Reshaping a nanobody against a UPF0311 protein

The surface this nanobody covered was made mostly of beta strands, with a little loop at its edge, and it mixed greasy side chains, glycines and charged groups. It belonged to UPF0311 protein KA514_01465 from Cytophagaceae. Every structure here was predicted, and every change in binding was computed rather than measured.

The target, possibly one domain of the protein: MELKLFIEAEIILGEVHDLGNRRIVRVMGGKFWSAELNGTILEGGGDWQNILSDGVVEIDTRYTLKTDDGALIYLTNQGLRDGGYMRTFSRFESNDARYAWVNKRLFVSDGAKVDGVVKHKFYEVK

The starting nanobody: QVQLQESGGGLVQPGGSLRLSCAASGSIDSSFVMGWYRQDPGKGRELVALITYRGLTVYAGSVKGRFTISRDNAKNTVYLEMSSLKPEDTAVYYCNAFSTSESDDRYDFWGQGTQVTVSS

Co-folded model of the target and the binder:
């Protein structure tokens, strides 16, 4: 089993709705890129976080990518954050024939907070 | 603590331009995303534009192409250049600076608001 880099992303988070152990953080926008695929992250997504008693954060993020050539790709991103450790299972969905191959693949991601953004590298699990 | 001081609001005719400024002081650093929100009476506060320390921007769809956000990191100041103003841009405009810590403490600071009125 091998990991192949698919895309990188920078995400701006914003407004927080804090219900104690449940925390909902808005996705305000961002960008994504690779050698062959570029575009923007649409507003309207969010991260439905669950805060565990030991301070670990369960991530449950959802947002839509719009490619520069006009396709939509939906992302779900679920995993754990513990300080500087941020790792997720990722699913991508698209009804665009150019990108529908993502529907049949599993992805993982490596994440970090840098200079006011969340940076992710998404890898296809080969 | 971070203090935000806004300036540049006022009354302008439709099609006109304004430049808003927001100077930040105190414990601001590169982790802060800065930007502008606006609020009409009886409505929720809505995003206008955000800018990161490294210049990544986000705009609300209703202002894209007409408004430009910029940031001077040496002065800790964010600007909003508003052009082609419409009556629906009338609102109180709030400067915002926000950041989160590694322990997920949120640092969220707001200016006092500045009135922008676009009147025919």
């Amino acid at each position: 089993m091998e990991l192949k880099l698919f895309i990188e992303a920078e995400i701006i988070l914003g407004e927080v709705h804090d219900l104690g152990n449940r925390r909902i953080v808005r996705v305000m926008g961002g960008k994504f890129w690779s050698a062959e695929l570029n575009g923007t992250i649409l507003e309207g997504g969010g991260d439905w976080q669950n805060i565990l008693s030991d301070g670990v954060v369960e991530i449950d993020t959802r947002y839509t990518l719009k490619t520069d050539d006009g396709a939509l790709i939906y992302l779900t991103n679920q995993g754990l954050r513990d300080g500087g450790y941020m790792r997720t299972f990722s699913r991508f969905e698209s009804n665009d024939a150019r990108y529908a191959w993502v529907n049949k693949r599993l992805f993982v991601s490596d994440g970090a907070k840098v200079d006011g953004v969340v940076k992710h590298k998404f890898y296809e699990v080969k | 603590q971070v203090q935000l001081q806004e300036s540049g609001g006022g009354l302008v005719q439709p099609g006109g331009s304004l430049r808003l400024s927001c100077a930040a002081s105190g414990s601001i650093d590169s982790s802060f995303v800065m930007g502008w929100y606006r609020q009409d009476p009886g409505k929720g506060r809505e995003l206008v534009a955000l800018i990161t320390y490294r210049g990544l921007t986000v705009y609300a769809g209703s202002v894209k192409g007409r408004f430009t956000i910029s940031r001077d990191n040496a002065k800790n100041t964010v600007y909003l250049e508003m052009s082609s103003l419409k009556p629906e841009d009338t609102a109180v405009y709030y400067c915002n600076a926000f950041s989160t810590s590694e322990s997920d403490d949120r640092y969220d600071f707001w200016g006092q608001g500045t009135q922008v009125t676009v009147s025919s």

Residues were numbered sequentially along each chain, without an antibody scheme. Each mutant was built on the current lead and compared with it, beginning with the starting nanobody.

The first mutant, p.Val58Gln with p.Asp104Ser, seemed to hurt predicted binding badly. In CDR2, valine had rested against target Met28 and Gly29, whereas glutamine reached only Met28. In CDR3, serine gave up the aspartate's salt bridges to target Arg81 and Lys113, and the pose shifted. Losing that charge was a plausible cause, though the two substitutions could not be separated.

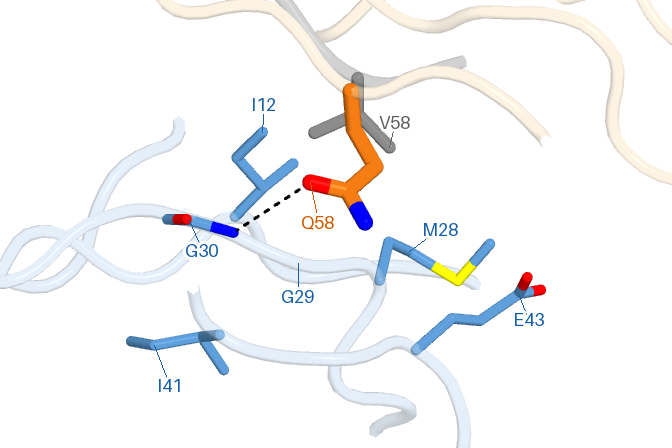
The p.Val58Gln site near target Met28 and Gly29, with the old side chain gray, the new one orange and target residues blue. Throughout, dashed lines are the polar contacts of just the one model drawn; the text counts only contacts that most of the models share.

The sequence containing p.Thr100Ile and p.Asp104Leu, both in CDR3, was predicted to bind more loosely. Threonine had hydrogen-bonded to target Lys113; isoleucine did so through its backbone and leaned on that lysine and target Leu13. The new leucine touched target Leu13 and Arg81, but such greasy contact perhaps could not replace the aspartate's salt bridges.

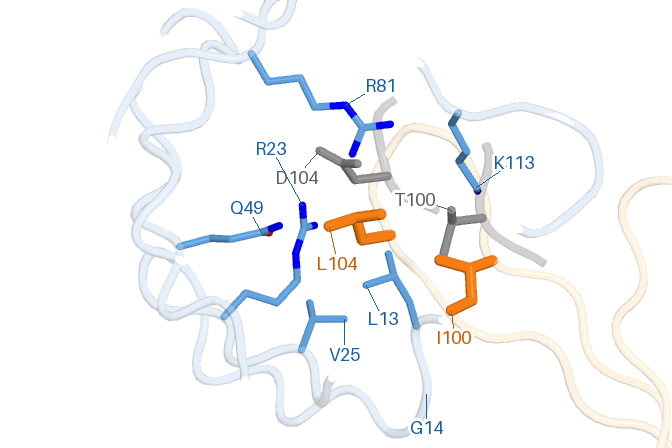
Substitutions p.Thr100Ile and p.Asp104Leu among target Leu13, Arg81 and Lys113.

In CDR1, p.Ser30Gly was likely a setback for predicted binding. Serine had hydrogen-bonded to target Asp115, while glycine only grazed Asp115 and Gly116. This lone substitution suggested that the hydroxyl was useful, although glycine can also loosen a loop.

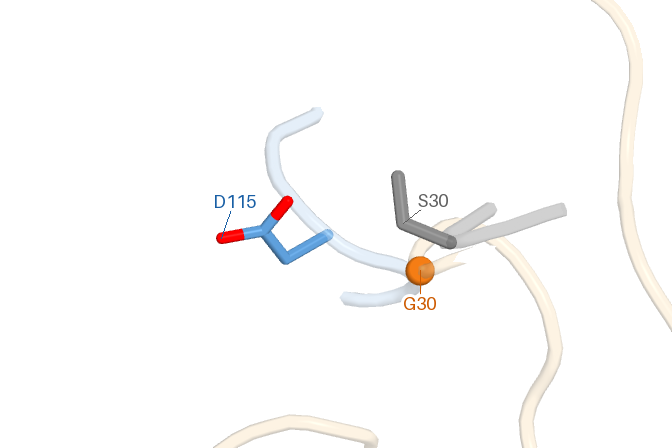
The p.Ser30Gly site beside target Asp115.

The binder bearing p.Leu50Trp and p.Arg106Asn fell far short of the current lead in predicted binding. Leu50 in CDR2 had met target Met28, while Arg106 in CDR3 had lain along target Gly14 and Val16, hydrogen-bonding to the Gly14 backbone. The mutant could not be placed reliably, so crowding by tryptophan and loss of arginine's reach both remained guesses.

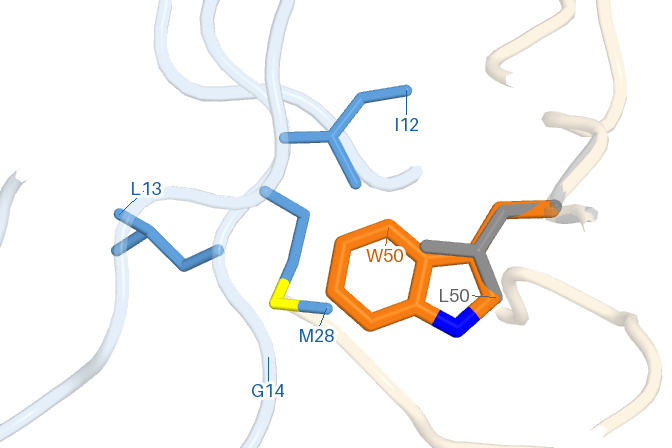
Substitution p.Leu50Trp, laid onto the earlier design's pose, near target Ile12 and Met28.

For the variant with p.Ser31Thr and p.Thr100Ser, predicted binding strength persisted. Position 31 in CDR1 still only brushed target Asp115 and Gly116. The new Ser100 kept the hydrogen bond to target Lys113 and touched Gly116. Binder Tyr53 gained target Asp115, and binder Val58 traded target Met28 for Ile12. Exchanging these similar hydroxyl residues apparently cost little, but the lead stayed.

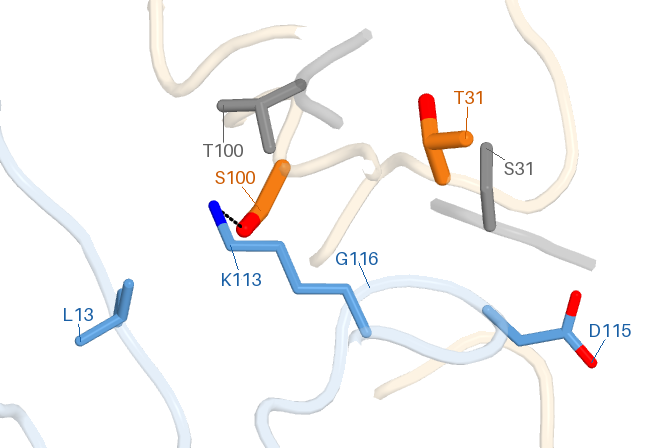
Substitutions p.Ser31Thr and p.Thr100Ser near target Lys113, Asp115 and Gly116.

Carrying p.Ser30Asp and p.Thr100Arg, the binder was impaired in modelled binding. The hydrogen bond to target Asp115 gave way to two negative charges close together. Arginine left target Lys113, touched Leu13 and hydrogen-bonded to the Leu13 and Gly14 backbone, while binder Val33 lost target Gly116. Repulsion at position 30 was a reasonable suspect, though untested alone.

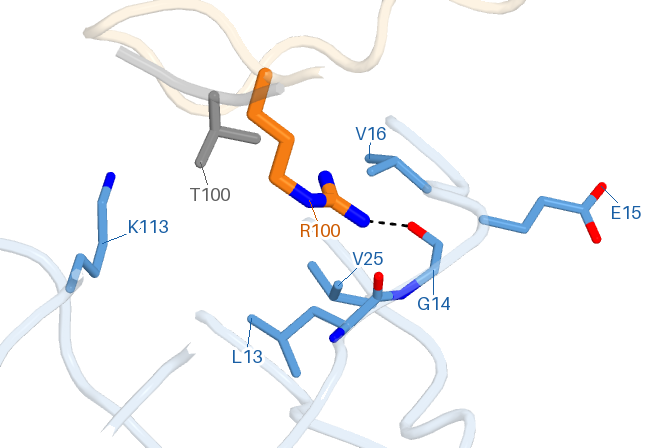
Substitution p.Thr100Arg near target Leu13, Gly14 and Lys113.

The p.Ser31Pro change seemed to hurt predicted binding severely. Serine had hardly met target Asp115 and Gly116, yet the mutant had no dependable placement. Lost contacts did not explain this. Since threonine had been tolerated, proline's rigid ring and missing backbone NH may have distorted CDR1.

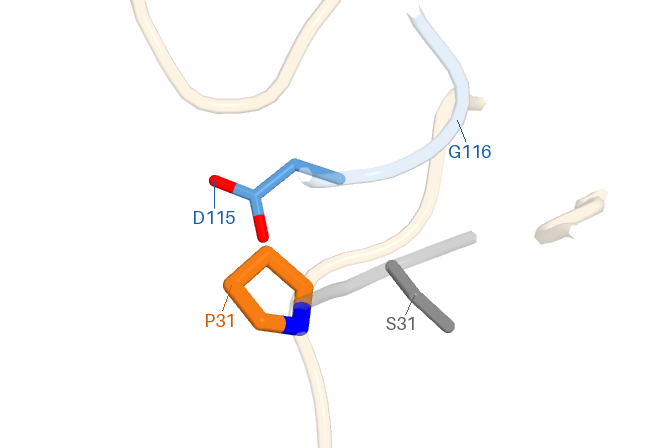
The p.Ser31Pro site beside target Asp115 and Gly116.

The sequence containing p.Phe98Tyr was predicted to bind more tightly. This CDR3 phenylalanine had lain against target Leu13 and Gly14; tyrosine added a hydrogen bond to the Leu13 backbone, and binder Tyr53 gained contact with target Asp115. The hydroxyl probably satisfied an accessible backbone group without sacrificing the ring. This mutant became the current lead.

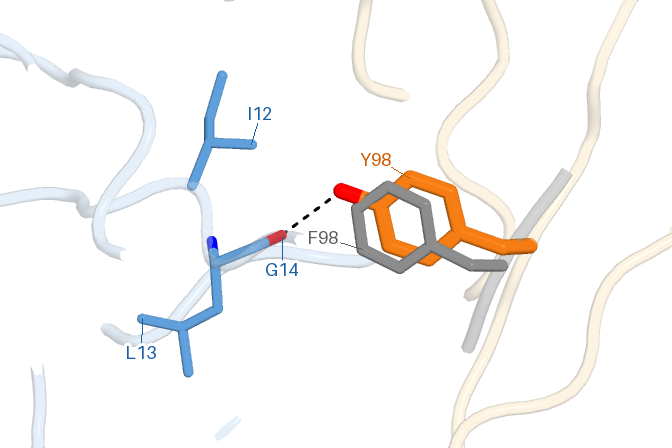
Substitution p.Phe98Tyr beside target Ile12, Leu13 and Gly14.

Together, p.Thr100Ile and p.Asp105Glu were likely an improvement in predicted binding. Isoleucine exchanged the hydrogen bond to target Lys113 for contact with Leu13 and Gly14. In CDR3, Asp105 had formed a salt bridge with target Arg23 but sat near the negative Asp18; glutamate made no lasting contact, and binder Asp104 now met Arg23. Better packing or relieved repulsion could have been responsible. Both substitutions were kept, and isoleucine's earlier showing now pointed suspicion at its partner then, p.Asp104Leu.

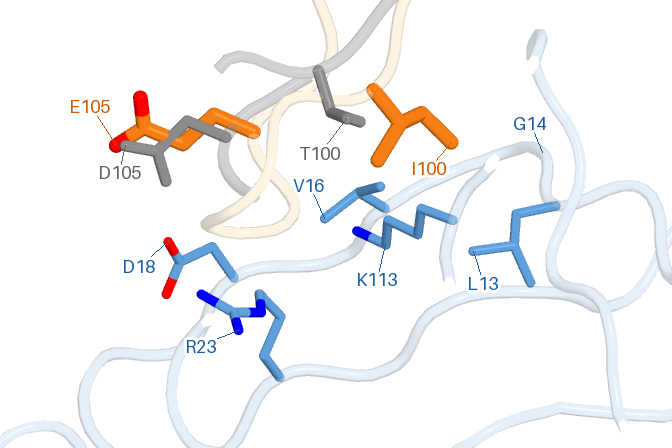
Substitutions p.Thr100Ile and p.Asp105Glu near target Leu13, Gly14, Asp18 and Arg23.

The binder bearing p.Thr52Ala and p.Ser103Asp outperformed the current lead in predicted binding. In CDR2, alanine kept target Ile12 but let go of Val117. Binder Val33 and Leu50 gained contact with target Ile12, and binder Leu56 with Ile11, as though the smaller residue let its neighbors settle closer. Position 103 in CDR3 kept its backbone hydrogen bond to target Arg23, whose charge might also favor a nearby acid. Neither substitution earned sole credit, and both were carried forward.

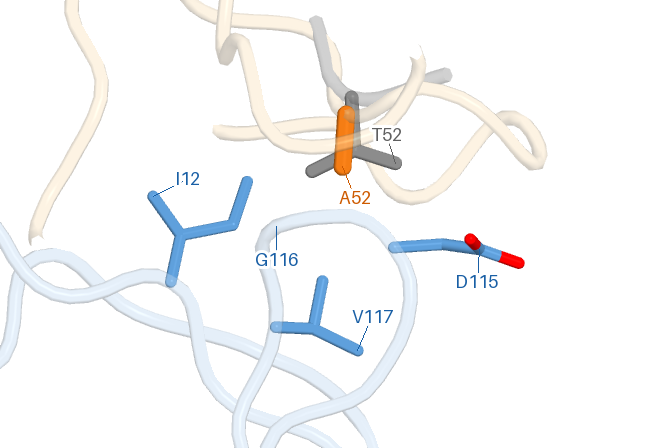
Substitution p.Thr52Ala near target Ile12 and Val117.

For the variant with p.Val33Ile and p.Tyr98Phe, predicted binding strength shrank. Isoleucine in CDR1 touched target Ile12 and Gly116, as valine had. Phenylalanine kept target Gly14 but lost Leu13 and its hydrogen bond. Binder Ala52 also left target Ile12, binder Asp103 lost target Arg23, and the backbone bond to target Lys113 passed from binder Ser101 to Ile100. This agreed with the earlier value of the hydroxyl, though extra bulk at 33 may have contributed.

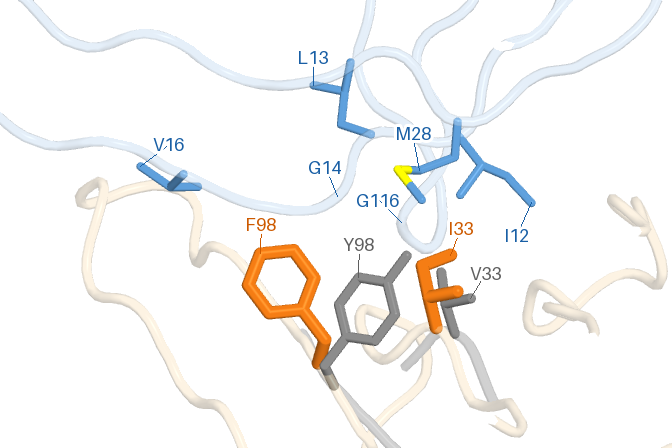
Substitutions p.Val33Ile and p.Tyr98Phe near target Ile12, Leu13, Gly14 and Gly116.

Carrying p.Leu56Gln and p.Tyr98Asp, the binder was greatly impaired in modelled binding. Leu56 in CDR2 had spanned target Glu10, Ile11, Ile12, Gly30, Lys31 and Val117. Glutamine retained only Val117 and Glu10, hydrogen-bonding to the latter. Aspartate scarcely reached target Leu13 and Gly14, and binder Ala52, Ile100 and Asp103 also lost contacts. Both polar replacements probably covered this largely nonpolar surface poorly.

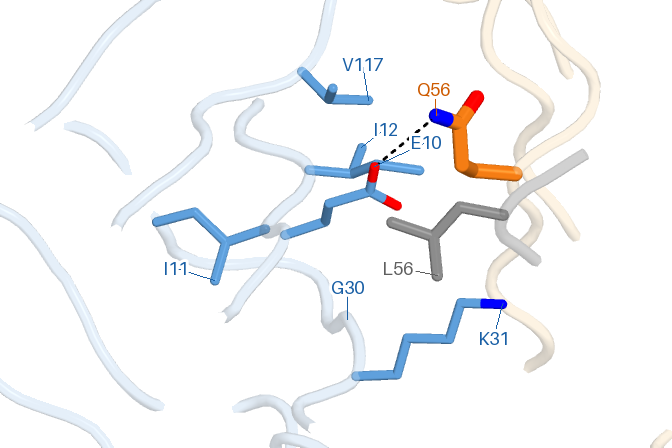
Substitution p.Leu56Gln among target Glu10, Ile11, Ile12, Gly30, Lys31 and Val117.

The p.Ile100Met change seemed to do nothing to predicted binding. Isoleucine had touched target Leu13, and the longer methionine touched Val16 instead. One hydrophobic contact apparently stood in for another, and the lead kept its isoleucine.

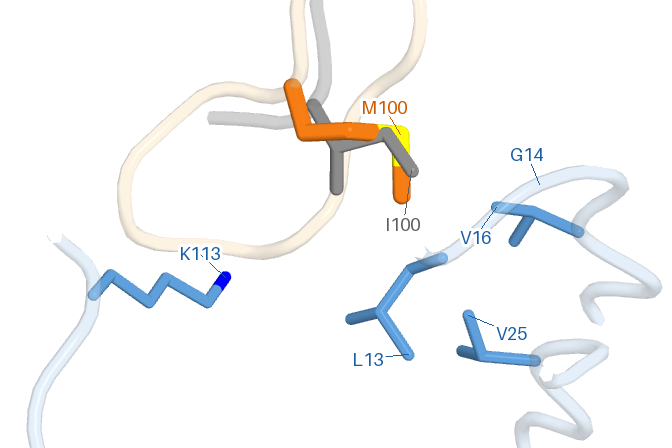
Substitution p.Ile100Met near target Leu13 and Val16.

The sequence containing p.Leu50Ser was predicted to bind more loosely. Leucine had fitted against target Ile12 and Met28, whereas serine only skimmed Met28, and binder Tyr98 lost target Gly14. A small polar side chain presumably left this greasy space underfilled.

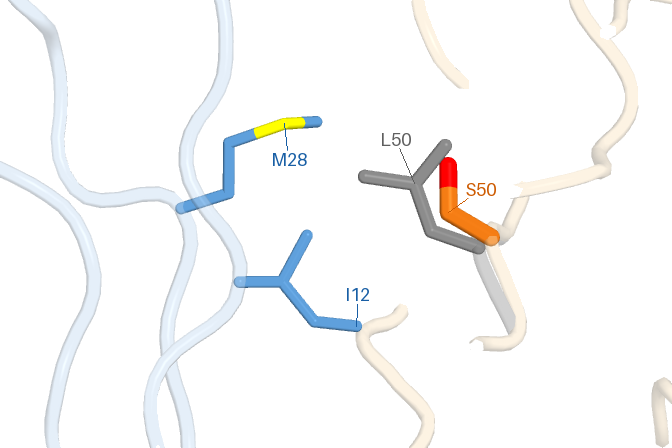
Substitution p.Leu50Ser facing target Ile12 and Met28.

The pairing of p.Ser30Ile and p.Tyr98Asn was likely a setback for predicted binding. Isoleucine touched target Asp115 without serine's hydrogen bond, and asparagine held none of tyrosine's contacts with target Leu13 and Gly14. Binder Leu47 picked up target Met28, but binder Ala52, Tyr53 and Asp103 lost contacts. Asparagine could hydrogen-bond in principle, but was probably too short to reach.

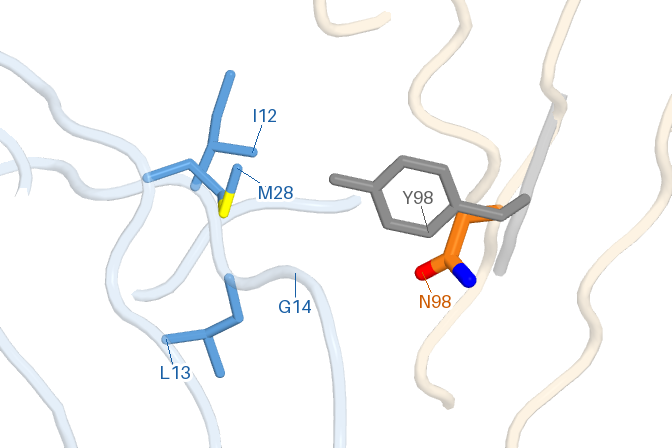
Substitution p.Tyr98Asn near target Leu13 and Gly14.

The binder bearing p.Ala52Thr and p.Asp104Ser trailed the current lead in predicted binding. Asp104 had by now formed salt bridges with target Arg23, Arg81 and Lys113, touched Val25 and hydrogen-bonded to Gln49. Serine hydrogen-bonded to Arg23, Gln49 and Arg81 but offered no countercharge. Threonine regained target Val117, while binder Leu50 lost target Ile12, binder Leu56 lost target Ile11 and Val117, and binder Arg54 sat near the like-charged target Lys119. Either substitution could have accounted for the drop.

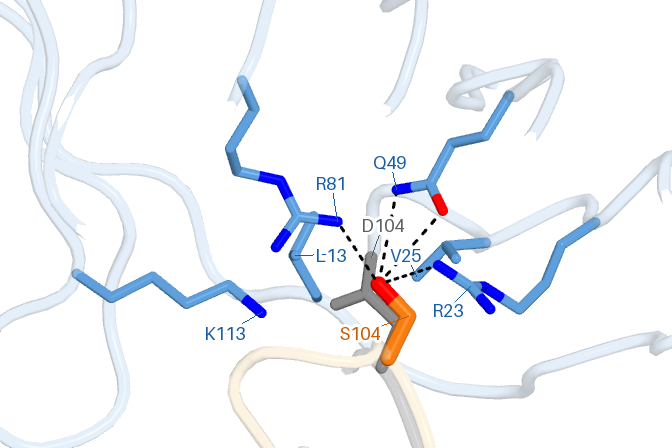
Substitution p.Asp104Ser among target Arg23, Gln49, Arg81 and Lys113.

For the variant with p.Ser30Tyr and p.Ile100Asp, predicted binding strength declined. Tyrosine lay against target Asp115 without serine's hydrogen bond. Aspartate traded target Leu13 for a salt bridge to Lys113. Binder Leu47 gained target Met28, but binder Ala52 and Asp103 lost contacts, and binder Asp104 lost its bond to target Gln49. The new ion pair apparently did not offset these losses.

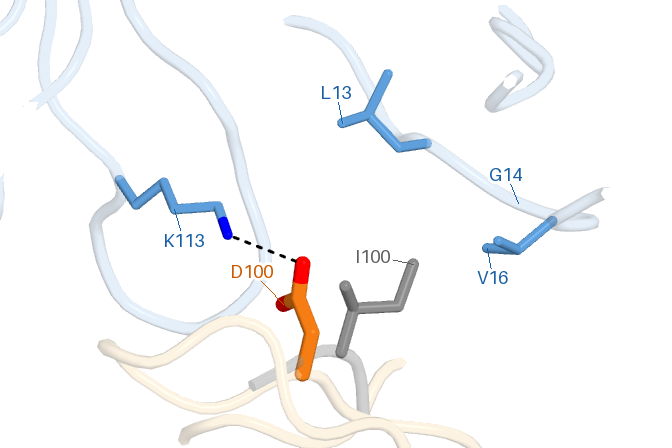
Substitution p.Ile100Asp near target Leu13 and Lys113.

The best design overall therefore carried p.Thr52Ala, p.Phe98Tyr, p.Thr100Ile, p.Ser103Asp and p.Asp105Glu. It was predicted to bind far better than the start, with a confidently modelled interface.

Its sequence: QVQLQESGGGLVQPGGSLRLSCAASGSIDSSFVMGWYRQDPGKGRELVALIAYRGLTVYAGSVKGRFTISRDNAKNTVYLEMSSLKPEDTAVYYCNAYSISEDDERYDFWGQGTQVTVSS

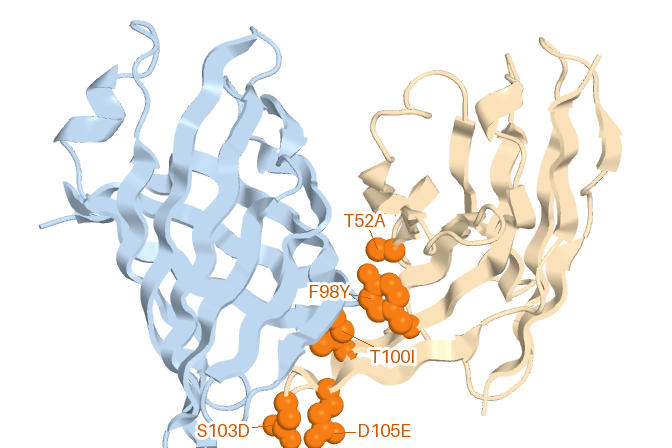
The final complex, with the target pale blue, the binder pale orange and side chains that differ from the start as orange spheres.

So what did this target want? Around its Ile12 and Met28, the predictions favored medium-sized nonpolar side chains: binder Val33, Leu50, Leu56 and Val58, with a small Ala52 among them. Along target Leu13 and Gly14, they favored Tyr98, combining a ring with a backbone hydrogen bond, and accepted isoleucine or methionine at 100. Binder Arg106 also bonded to this strand. The basic cluster of target Arg23, Arg81 and Lys113 was best served by binder Asp104, and target Asp115 by the small hydroxyl of binder Ser30.

The predictions argued against proline at binder position 31, glycine at 30, serine at 50 and removing the hydroxyl at 98. On weaker evidence, from paired substitutions, they also disfavored a neutral residue at 104, an acidic or bulky one at 30, tryptophan at 50, glutamine at 56 or 58, and short polar residues at 98.